The binder covers a mixed surface on the PTS system glucose-specific EIIA component from an unclassified Rheinheimera: a hydrophobic helix and loop, neighbouring strands bearing arginines and histidines, and a second helix presenting a tyrosine and an asparagine. The binder is a 113-residue nanobody whose three CDR loops all reach this surface.

Target sequence: MPAPFGNLHLVHSLPAQHGISVASPLSGLILPLHQANEALVAAGLCGEGVLIQLQGNRLLAPFDGSCQRLDQAGQHIILRQHNGLRLDIHFPPQCLEHHGKGFDWQIPEQTTMNKGQCLLQFDLALFSNWLDAPYCMITLPQYNKFNRIWSRPCYHQALVDPLFLIEPKTAEPG

Starting nanobody: QVQLQESGGGLVQAGGSLRLSCAASGNPDSFDIIGWYRQAPGKEREFVAAINLDGRTVYADSVKGRFTISRDNAKNTVYLQMNSLKPEDTAVYYCASGLERYWGQGTQVTVSS

Predicted starting complex, target first:
Amino acid sequence: MPAPFGNLHLVHSLPAQHGISVASPLSGLILPLHQANEALVAAGLCGEGVLIQLQGNRLLAPFDGSCQRLDQAGQHIILRQHNGLRLDIHFPPQCLEHHGKGFDWQIPEQTTMNKGQCLLQFDLALFSNWLDAPYCMITLPQYNKFNRIWSRPCYHQALVDPLFLIEPKTAEPG
Amino acid sequence: QVQLQESGGGLVQAGGSLRLSCAASGNPDSFDIIGWYRQAPGKEREFVAAINLDGRTVYADSVKGRFTISRDNAKNTVYLQMNSLKPEDTAVYYCASGLERYWGQGTQVTVSS
Repeated sequence: MPAPFGNLHLVHSLPAQHGISVASPLSGLILPLHQANEALVAAGLCGEGVLIQLQGNRLLAPFDGSCQRLDQAGQHIILRQHNGLRLDIHFPPQCLEHHGKGFDWQIPEQTTMNKGQCLLQFDLALFSNWLDAPYCMITLPQYNKFNRIWSRPCYHQALVDPLFLIEPKTAEPG
Repeated sequence: QVQLQESGGGLVQAGGSLRLSCAASGNPDSFDIIGWYRQAPGKEREFVAAINLDGRTVYADSVKGRFTISRDNAKNTVYLQMNSLKPEDTAVYYCASGLERYWGQGTQVTVSS
């Protein structure tokens, strides 16, 4: 099930320099996106990205920008950097079935955010009652504006580890 | 804040064609992916096809080669061209967005033998 573009590369070491670095908003183990249970996500309809098998309890702002919840439970979140970069985060869909139980939002449904700000505290132990190894899907819907996207399939600590290194296209700004 | 409106359903003879439309309005961030689903009487709702903003598509095996999904981003409208229709395609067809979070009211497709 190949993606048409394949411009996200999972590597053990990020290439030396030249790109936009996106800090991880969550802590956990990075896995390939095609392992998602959601067929449309695994097929790349949400863009290029990764899974993060959760090992922490907090969603932190990875950059200055804005945060928008697309549903009341907050299962689908859009983070936008001021430069226009969009990062989509999907919590497990079972969170919708449980009406947002286990979510303790620290911010309004639409707000500005500063890097490092806690956006959400969530109850991973509760999610683990519903799911084996709960994960989030983290995607870049704007993948076709980039030449290459790099990520590492290893443990990431929120804010400490770069989740994505993005190489923009040379002929087009932004 | 998201509204999805299906149209184009009706009665058609087997082997015929119909084109369904799904017009989307509201928060445009909720329309990146629009999919078609269907539910026949007494059956579970099933996936038919989906398309994203860039034109990537996915089809259920049962409709591959007969149905084509497309979109007009200027109109926020997604189309499902259904060719070579069979009686087993009879169902209420729904469009959905937001990975199945927002649903239209549905449009009836009836294929007579």

All structures and binding outcomes here are computational predictions, and none has been measured. Numbering runs sequentially along each chain and follows no antibody scheme. Mutations are always in the binder, and each candidate is built on and compared with the reference, the best design so far.

## Candidate 1: Asp29Gln

Asp29 in CDR1 forms salt bridges with target Arg80 and Arg86 and rests against target Leu70 and Ile78. In the modelled complex, Asp29Gln is an affinity-reducing mutation and is dropped. Glutamine keeps the packing but loses the salt bridges, and binder Tyr102 loses its hydrogen bond to the target. A longer, neutral side chain seems poorly suited to this basic patch.

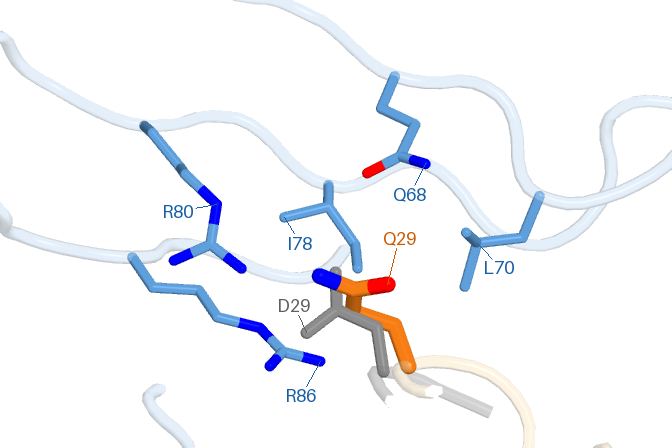
Asp29Gln near target Arg80 and Arg86, with the old side chain gray, the new one orange and target residues blue. Only one of the repeated predictions is pictured each time, with dashes for its possible hydrogen bonds; only those that persist from model to model count as bonds in the text.

## Candidate 2: Arg101Tyr

Arg101 in CDR3 lies against target Asp71 and Leu96. Predicted affinity after Arg101Tyr stands below that of the reference, so arginine stays. Tyrosine instead meets target Gln75 and His76 and hydrogen-bonds to target His90. These contacts apparently do not make up for removing a positive charge beside the aspartate.

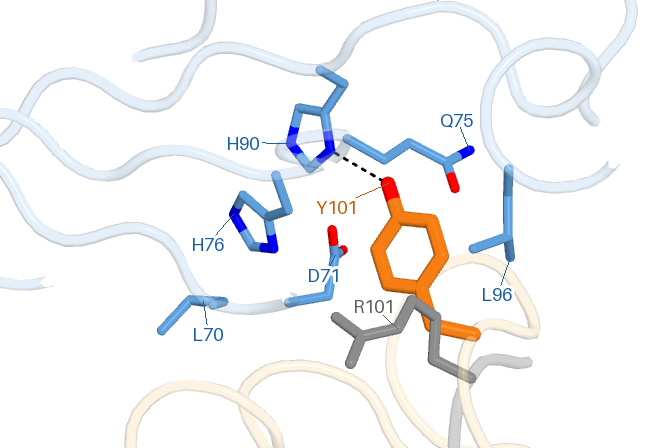
Arg101Tyr with target Asp71, Gln75, His76, His90 and Leu96.

## Candidate 3: Arg56Gly

Arg56 in CDR2 forms a salt bridge with target Glu48 and hydrogen-bonds to the target's Gly44 backbone and Tyr143, also leaning on that tyrosine. Swapped into the reference, Arg56Gly is predicted to impair binding severely and is discarded. No reliable binding arrangement emerges. Glycine has no side chain to replace these interactions and may also loosen the loop.

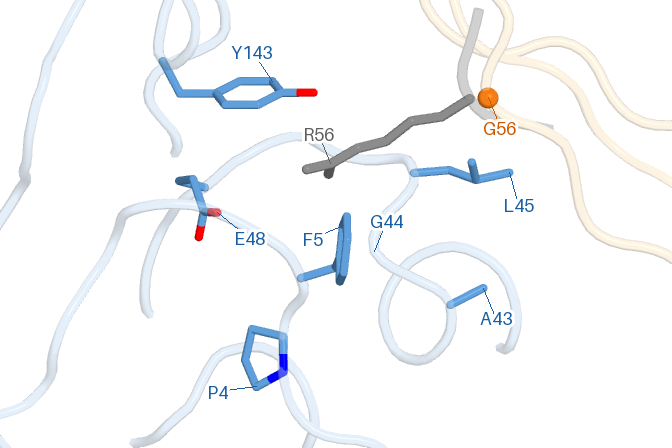
Arg56Gly with target Gly44, Glu48 and Tyr143.

## Candidate 4: Ser30Asn/Ala50Ser/Leu99Val

Ser30 in CDR1 grazes target Leu70, Ala50 in CDR2 sits on target Leu40, and Leu99 in CDR3 nestles among target Leu40, Val41, Cys46 and His90. Computed binding under Ser30Asn/Ala50Ser/Leu99Val is greatly impaired, and the reference stands. Asn30 remains peripheral, while Ser50 and Val99 only brush the target. Lost hydrophobic packing is a likely cause, though no single mutation can be blamed.

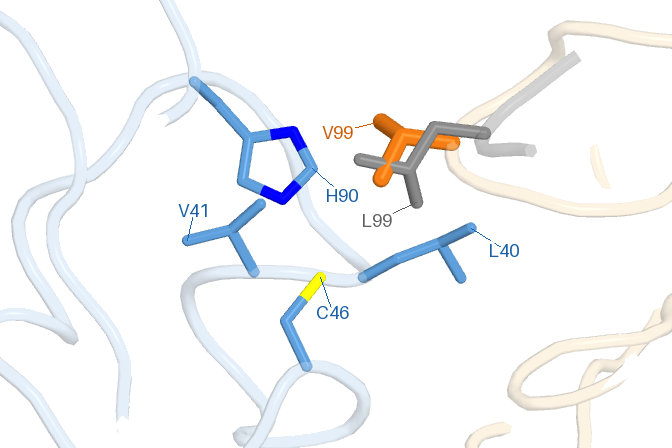
Leu99Val with target Leu40, Val41, Cys46 and His90.

## Candidate 5: Tyr102Arg

Tyr102 in CDR3 hydrogen-bonds to the backbone of target Leu70. For Tyr102Arg, the prediction is that binding holds, and the reference is unchanged. Arginine lies against target Gln72. Binder Asn27 and Asp29 gain hydrogen bonds to target Gln68, while binder Ala50 and Arg101 lose packing, so gains and losses may cancel.

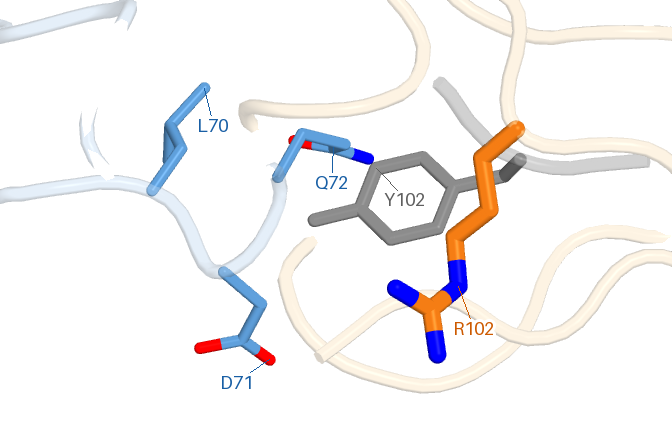
Tyr102Arg with target Leu70, Asp71 and Gln72.

## Candidate 6: Asp29Asn/Asp32Pro/Asn52Asp

In CDR1, Asp29 pairs with target Arg80 and Arg86, and Asp32 with the latter. Asn52 in CDR2 touches target Leu45 and hydrogen-bonds to its backbone. Asp29Asn/Asp32Pro/Asn52Asp is predicted to be a strongly affinity-reducing change and is dropped. The variant cannot be placed on the target with confidence. Removing both acids from the basic patch is one plausible cause, but the proline or the new charge at position 52 could also contribute.

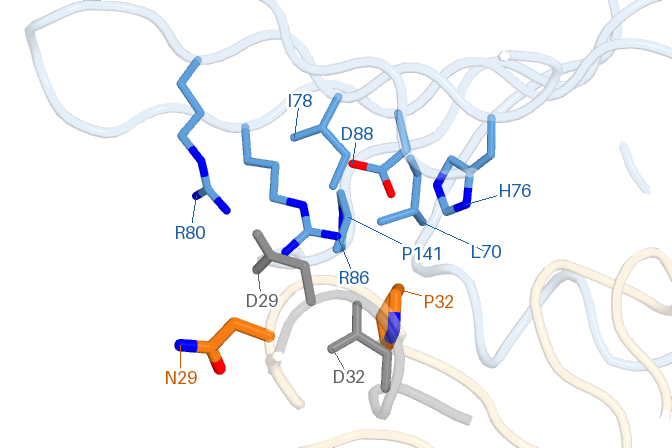
Asp29Asn and Asp32Pro with target Arg80, Arg86 and Asp88.

## Candidate 7: Leu99Met/Arg101Tyr/Tyr102Lys

In CDR3, Leu99 contacts the patch around target Val41, Arg101 meets target Asp71 and Leu96, and Tyr102 bonds to the target's Leu70 backbone. Expected affinity after Leu99Met/Arg101Tyr/Tyr102Lys falls below that of the reference, which is kept. Methionine retains much of the packing, but Tyr101 makes only glancing contact and Lys102 nothing lasting. Binder Asp54 also lets go of target Tyr143. Arg101Tyr, unfavorable alone, may explain part of the decline.

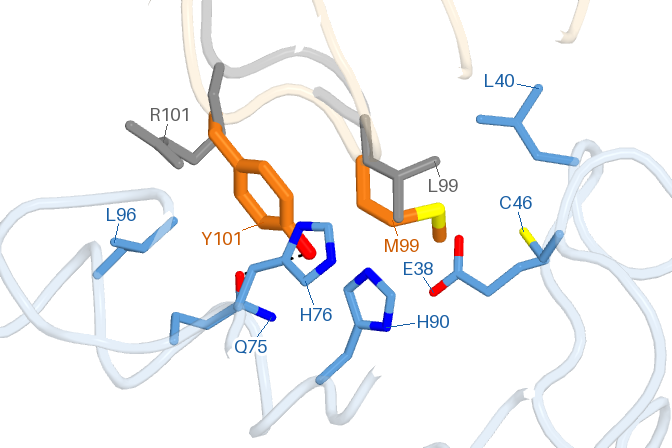
Leu99Met and Arg101Tyr with target Glu38, Leu40, Cys46, His90 and Leu96.

## Candidate 8: Ile33Val

Ile33 in CDR1 presses against target Leu45 and Cys46. Introduced into the reference, Ile33Val boosts predicted binding and is carried forward. Valine keeps the contact with target Leu45, while binder Arg101 loses its contact with target Leu96. The contacts do not explain the gain, though a smaller β-branched side chain may fit more easily.

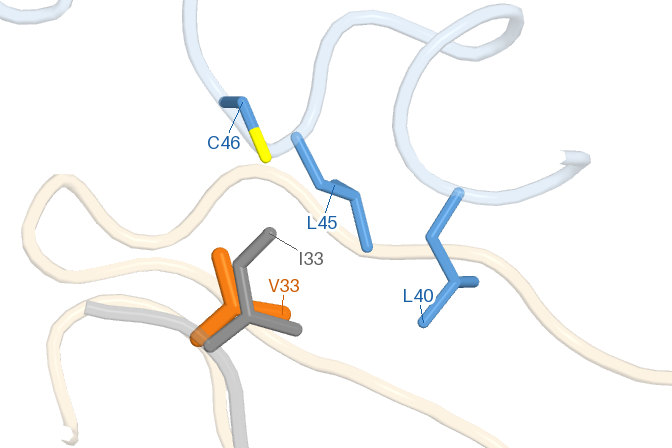
Ile33Val with target Leu40, Leu45 and Cys46.

## Candidate 9: Val33Leu

The newly adopted Val33 rests on target Leu45. Modelled binding under Val33Leu is sharply impaired, so valine stays. Leucine reaches target Leu40 as well, but binder Asn52, Asp54 and Arg56 each lose an interaction with target Tyr143. Its added bulk and different branching may push CDR2 out of place, consistent with valine faring better than isoleucine too.

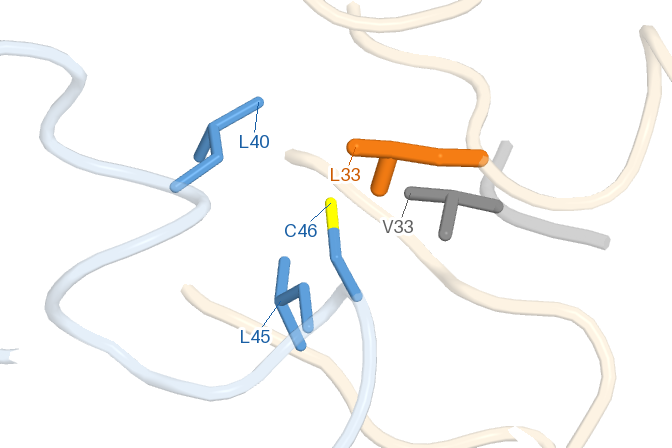
Val33Leu with target Leu40, Leu45 and Cys46.

## Candidate 10: Val58Leu

Val58 in CDR2 also touches target Leu45. With Val58Leu, the computed result is that binding improves, and this candidate becomes the reference. Leucine keeps that contact and extends to target Ala43, while binder Leu99 picks up packing against target Leu40 and binder Arg56 eases off target Leu45. The longer side chain probably covers more of the hydrophobic helix.

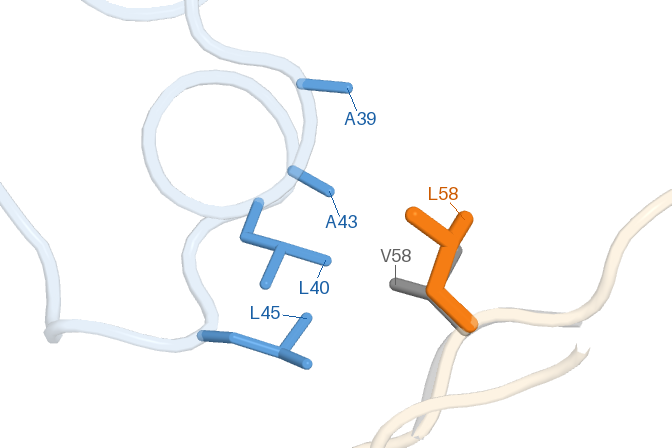
Val58Leu with target Ala39, Leu40, Ala43 and Leu45.

## Candidate 11: Glu100Gly

Glu100 in CDR3 has no persistent contact with the target. In the predicted complex, Glu100Gly is an affinity-neutral mutation and is not adopted. Glycine makes no stable contact either, suggesting that this side chain contributes little to the interface.

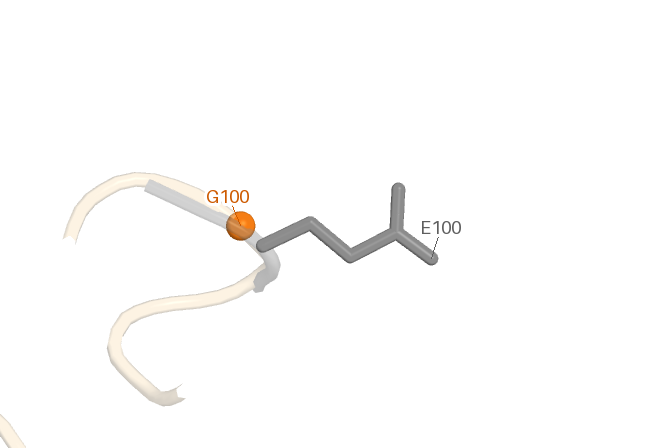
Glu100Gly, with no target residue near enough to draw.

## Candidate 12: Ser30Ala/Phe31Leu/Gly98Asp

Ser30 skims target Leu70, while Phe31 in CDR1 and Gly98 in CDR3 have no consistent target partner. Predicted affinity after Ser30Ala/Phe31Leu/Gly98Asp stands above that of the reference, and all three mutations are carried forward.

Asp98 now lies against target His76 and hydrogen-bonds to it, while Ala30 and Leu31 stay peripheral. Binder Asp29 adds packing and a backbone hydrogen bond with target Arg86, and binder Arg56 returns to target Leu45. The histidine contact is an attractive explanation, but a subtle reshaping of CDR1 could matter as much.

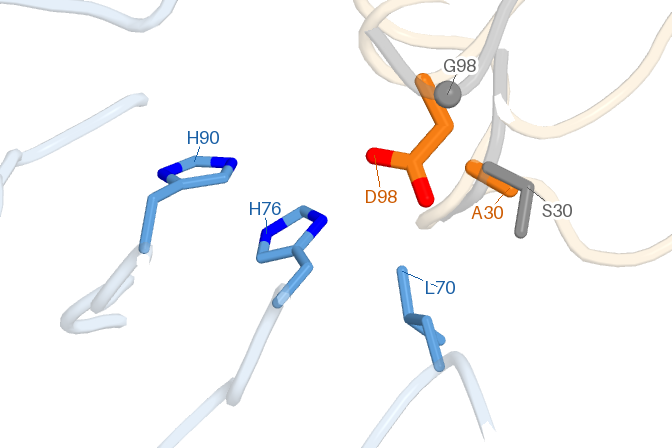
Gly98Asp and Ser30Ala with target Leu70, His76 and His90.

## Candidate 13: Ala50Asp/Asn52Ser/Leu58Phe

In the reference's CDR2, Ala50 touches target Leu40, Asn52 hydrogen-bonds to target Leu45 and Tyr143, and Leu58 spans target Ala39, Leu40, Ala43 and Leu45. Placed in the reference, Ala50Asp/Asn52Ser/Leu58Phe greatly impairs computed binding and is discarded. The nanobody docks differently, with Asp50 and Phe58 against target His82 and Ser52 without a steady partner. A charge facing the target's leucines could disfavor the original arrangement, although the three effects cannot be separated.

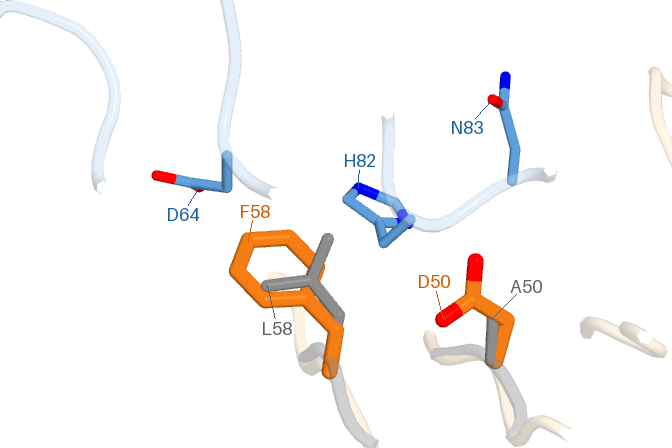
Leu58Phe and Ala50Asp with target Asp64, His82 and Asn83, the old binder laid onto the new pose.

## Candidate 14: Thr57Val

Thr57 in CDR2 only brushes target Leu45. Predicted binding under Thr57Val is preserved, and the reference keeps threonine. The similarly shaped valine makes the same faint contact, so the hydroxyl appears unimportant for binding.

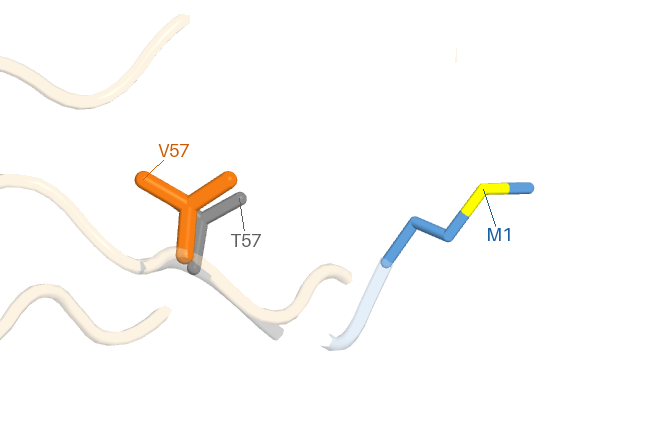
Thr57Val with target Met1.

## Candidate 15: Asn52Met/Leu99Gln/Tyr102Phe

Asn52 hydrogen-bonds to target Leu45 and Tyr143, Leu99 sits among target Leu40, Val41, Cys46 and His90, and Tyr102 bonds to target Leu70. For Asn52Met/Leu99Gln/Tyr102Phe, the prediction is that binding worsens greatly, and the set is dropped. The variant has no dependable docking geometry. It removes hydrogen-bonding groups at positions 52 and 102 and puts a polar amide at a largely hydrophobic site, any of which may contribute.

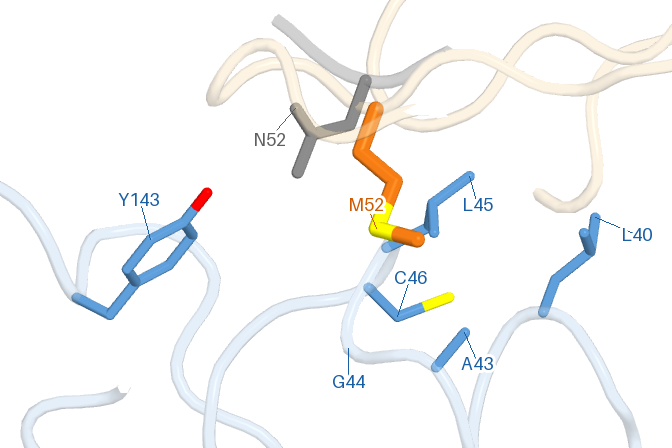
Asn52Met laid onto the earlier design's pose, with target Gly44, Leu45 and Tyr143.

## Candidate 16: Asp29Ser

Asp29 now has salt bridges to target Arg80 and Arg86, a backbone hydrogen bond to the latter, and packing against target Ile78 and Arg86. In the modelled complex, Asp29Ser is an affinity-neutral mutation, and aspartate stays. Serine hydrogen-bonds to target Arg80 and touches target Leu70, while binder Leu58 loses contact with target Leu40. The charge thus seems dispensable in this reference. A short polar residue may engage the patch in a way that glutamine, tried in the starting design, does not.

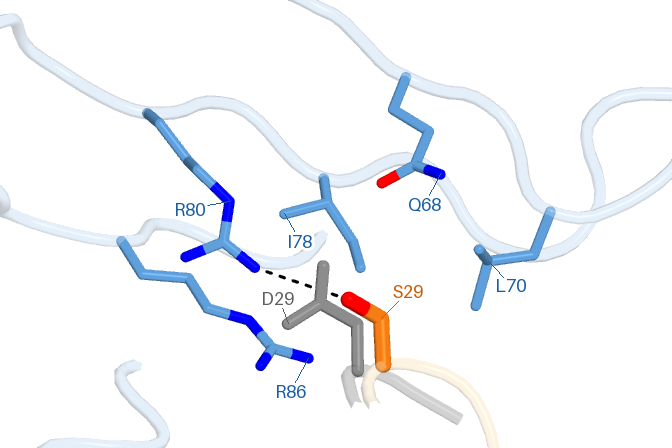
Asp29Ser with target Leu70, Ile78, Arg80 and Arg86.

## Candidate 17: Arg56Ile/Leu58Met/Tyr102Phe

Arg56 engages target Gly44, Leu45, Glu48 and Tyr143, Leu58 covers the hydrophobic helix, and Tyr102 bonds to target Leu70. Computed affinity after Arg56Ile/Leu58Met/Tyr102Phe lies below that of the reference, which is retained. Ile56 keeps only target Leu45, Met58 keeps target Ala39 and Leu40, and Phe102 hardly reaches target Leu70. Binder Asn52 and Asp54 lose their hydrogen bonds to target Tyr143. New bonds from CDR1 to target Gln68 apparently cannot offset the depleted CDR2 network, though no mutation is isolated.

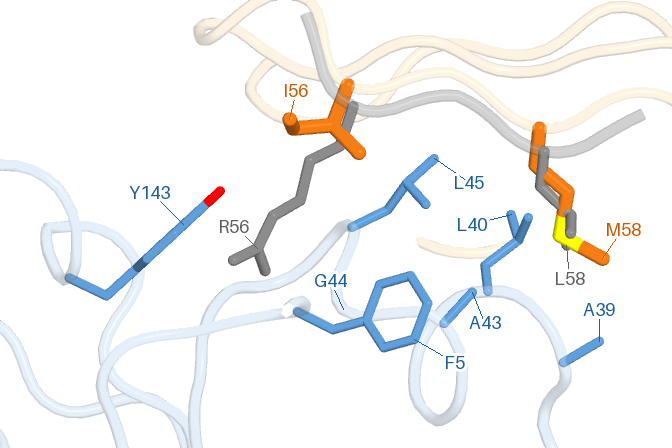
Arg56Ile and Leu58Met with target Ala39, Leu40, Gly44, Leu45 and Tyr143.

## Candidate 18: Leu58Pro

Leu58 lies across target Ala39, Leu40, Ala43 and Leu45. Swapped into the reference, Leu58Pro is expected to impair binding and is not kept. Proline reaches only target Leu45, and binder Asp29, Val33 and Asn52 each lose an interaction. Shorter reach probably contributes, as with valine here, and proline may also strain the backbone.

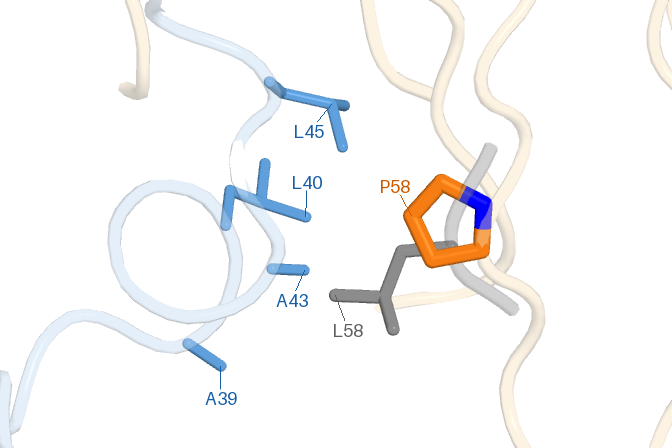
Leu58Pro with target Ala39, Leu40, Ala43 and Leu45.

## The final design and what the target favors

The best design is candidate 12, which carries Ser30Ala/Phe31Leu/Ile33Val/Val58Leu/Gly98Asp. Its predicted binding is far better than that of the starting nanobody, and its interface is modelled with confidence.

Final nanobody: QVQLQESGGGLVQAGGSLRLSCAASGNPDALDVIGWYRQAPGKEREFVAAINLDGRTLYADSVKGRFTISRDNAKNTVYLQMNSLKPEDTAVYYCASDLERYWGQGTQVTVSS

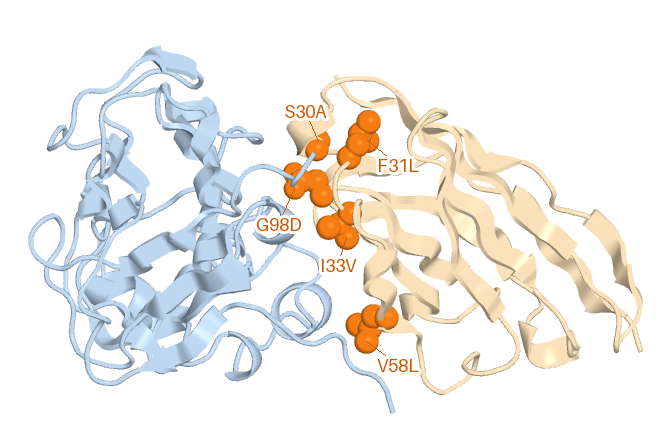
The whole final complex, with the target pale blue, the binder pale orange and side chains that differ from the start as orange spheres.

The predictions favor closely fitted nonpolar side chains over the target's Leu40, Leu45 and Cys46 patch, supplied by binder Val33, Ala50, Leu58, Leu99 and framework Phe47. The preferred size depends on the position: 33 does best with valine, whereas 58 benefits from leucine's longer reach. Support for Ala50 and Leu99 comes from contacts and combined mutations, and for Phe47 from contacts alone.

Around this core, the predictions favor polar partners. Binder Asn52, Asp54 and Arg56 hydrogen-bond to target Tyr143, with the arginine also pairing with target Glu48. Binder Asp29 and Asp32 face the basic patch of target Arg80 and Arg86, although serine serves about as well at 29. In CDR3, Arg101 forms a salt bridge with target Asp71, and Asp98 bonds to target His76, a contact whose separate value is untested. Binder positions 57, 100 and 102 tolerate the single substitutions tried.

The predictions argue against leucine at binder position 33, glutamine at 29, glycine at 56, proline at 58 and tyrosine at 101. They also disfavor combinations that put polar or charged groups at 50 or 99, or that dismantle the CDR2 hydrogen bonds around target Tyr143.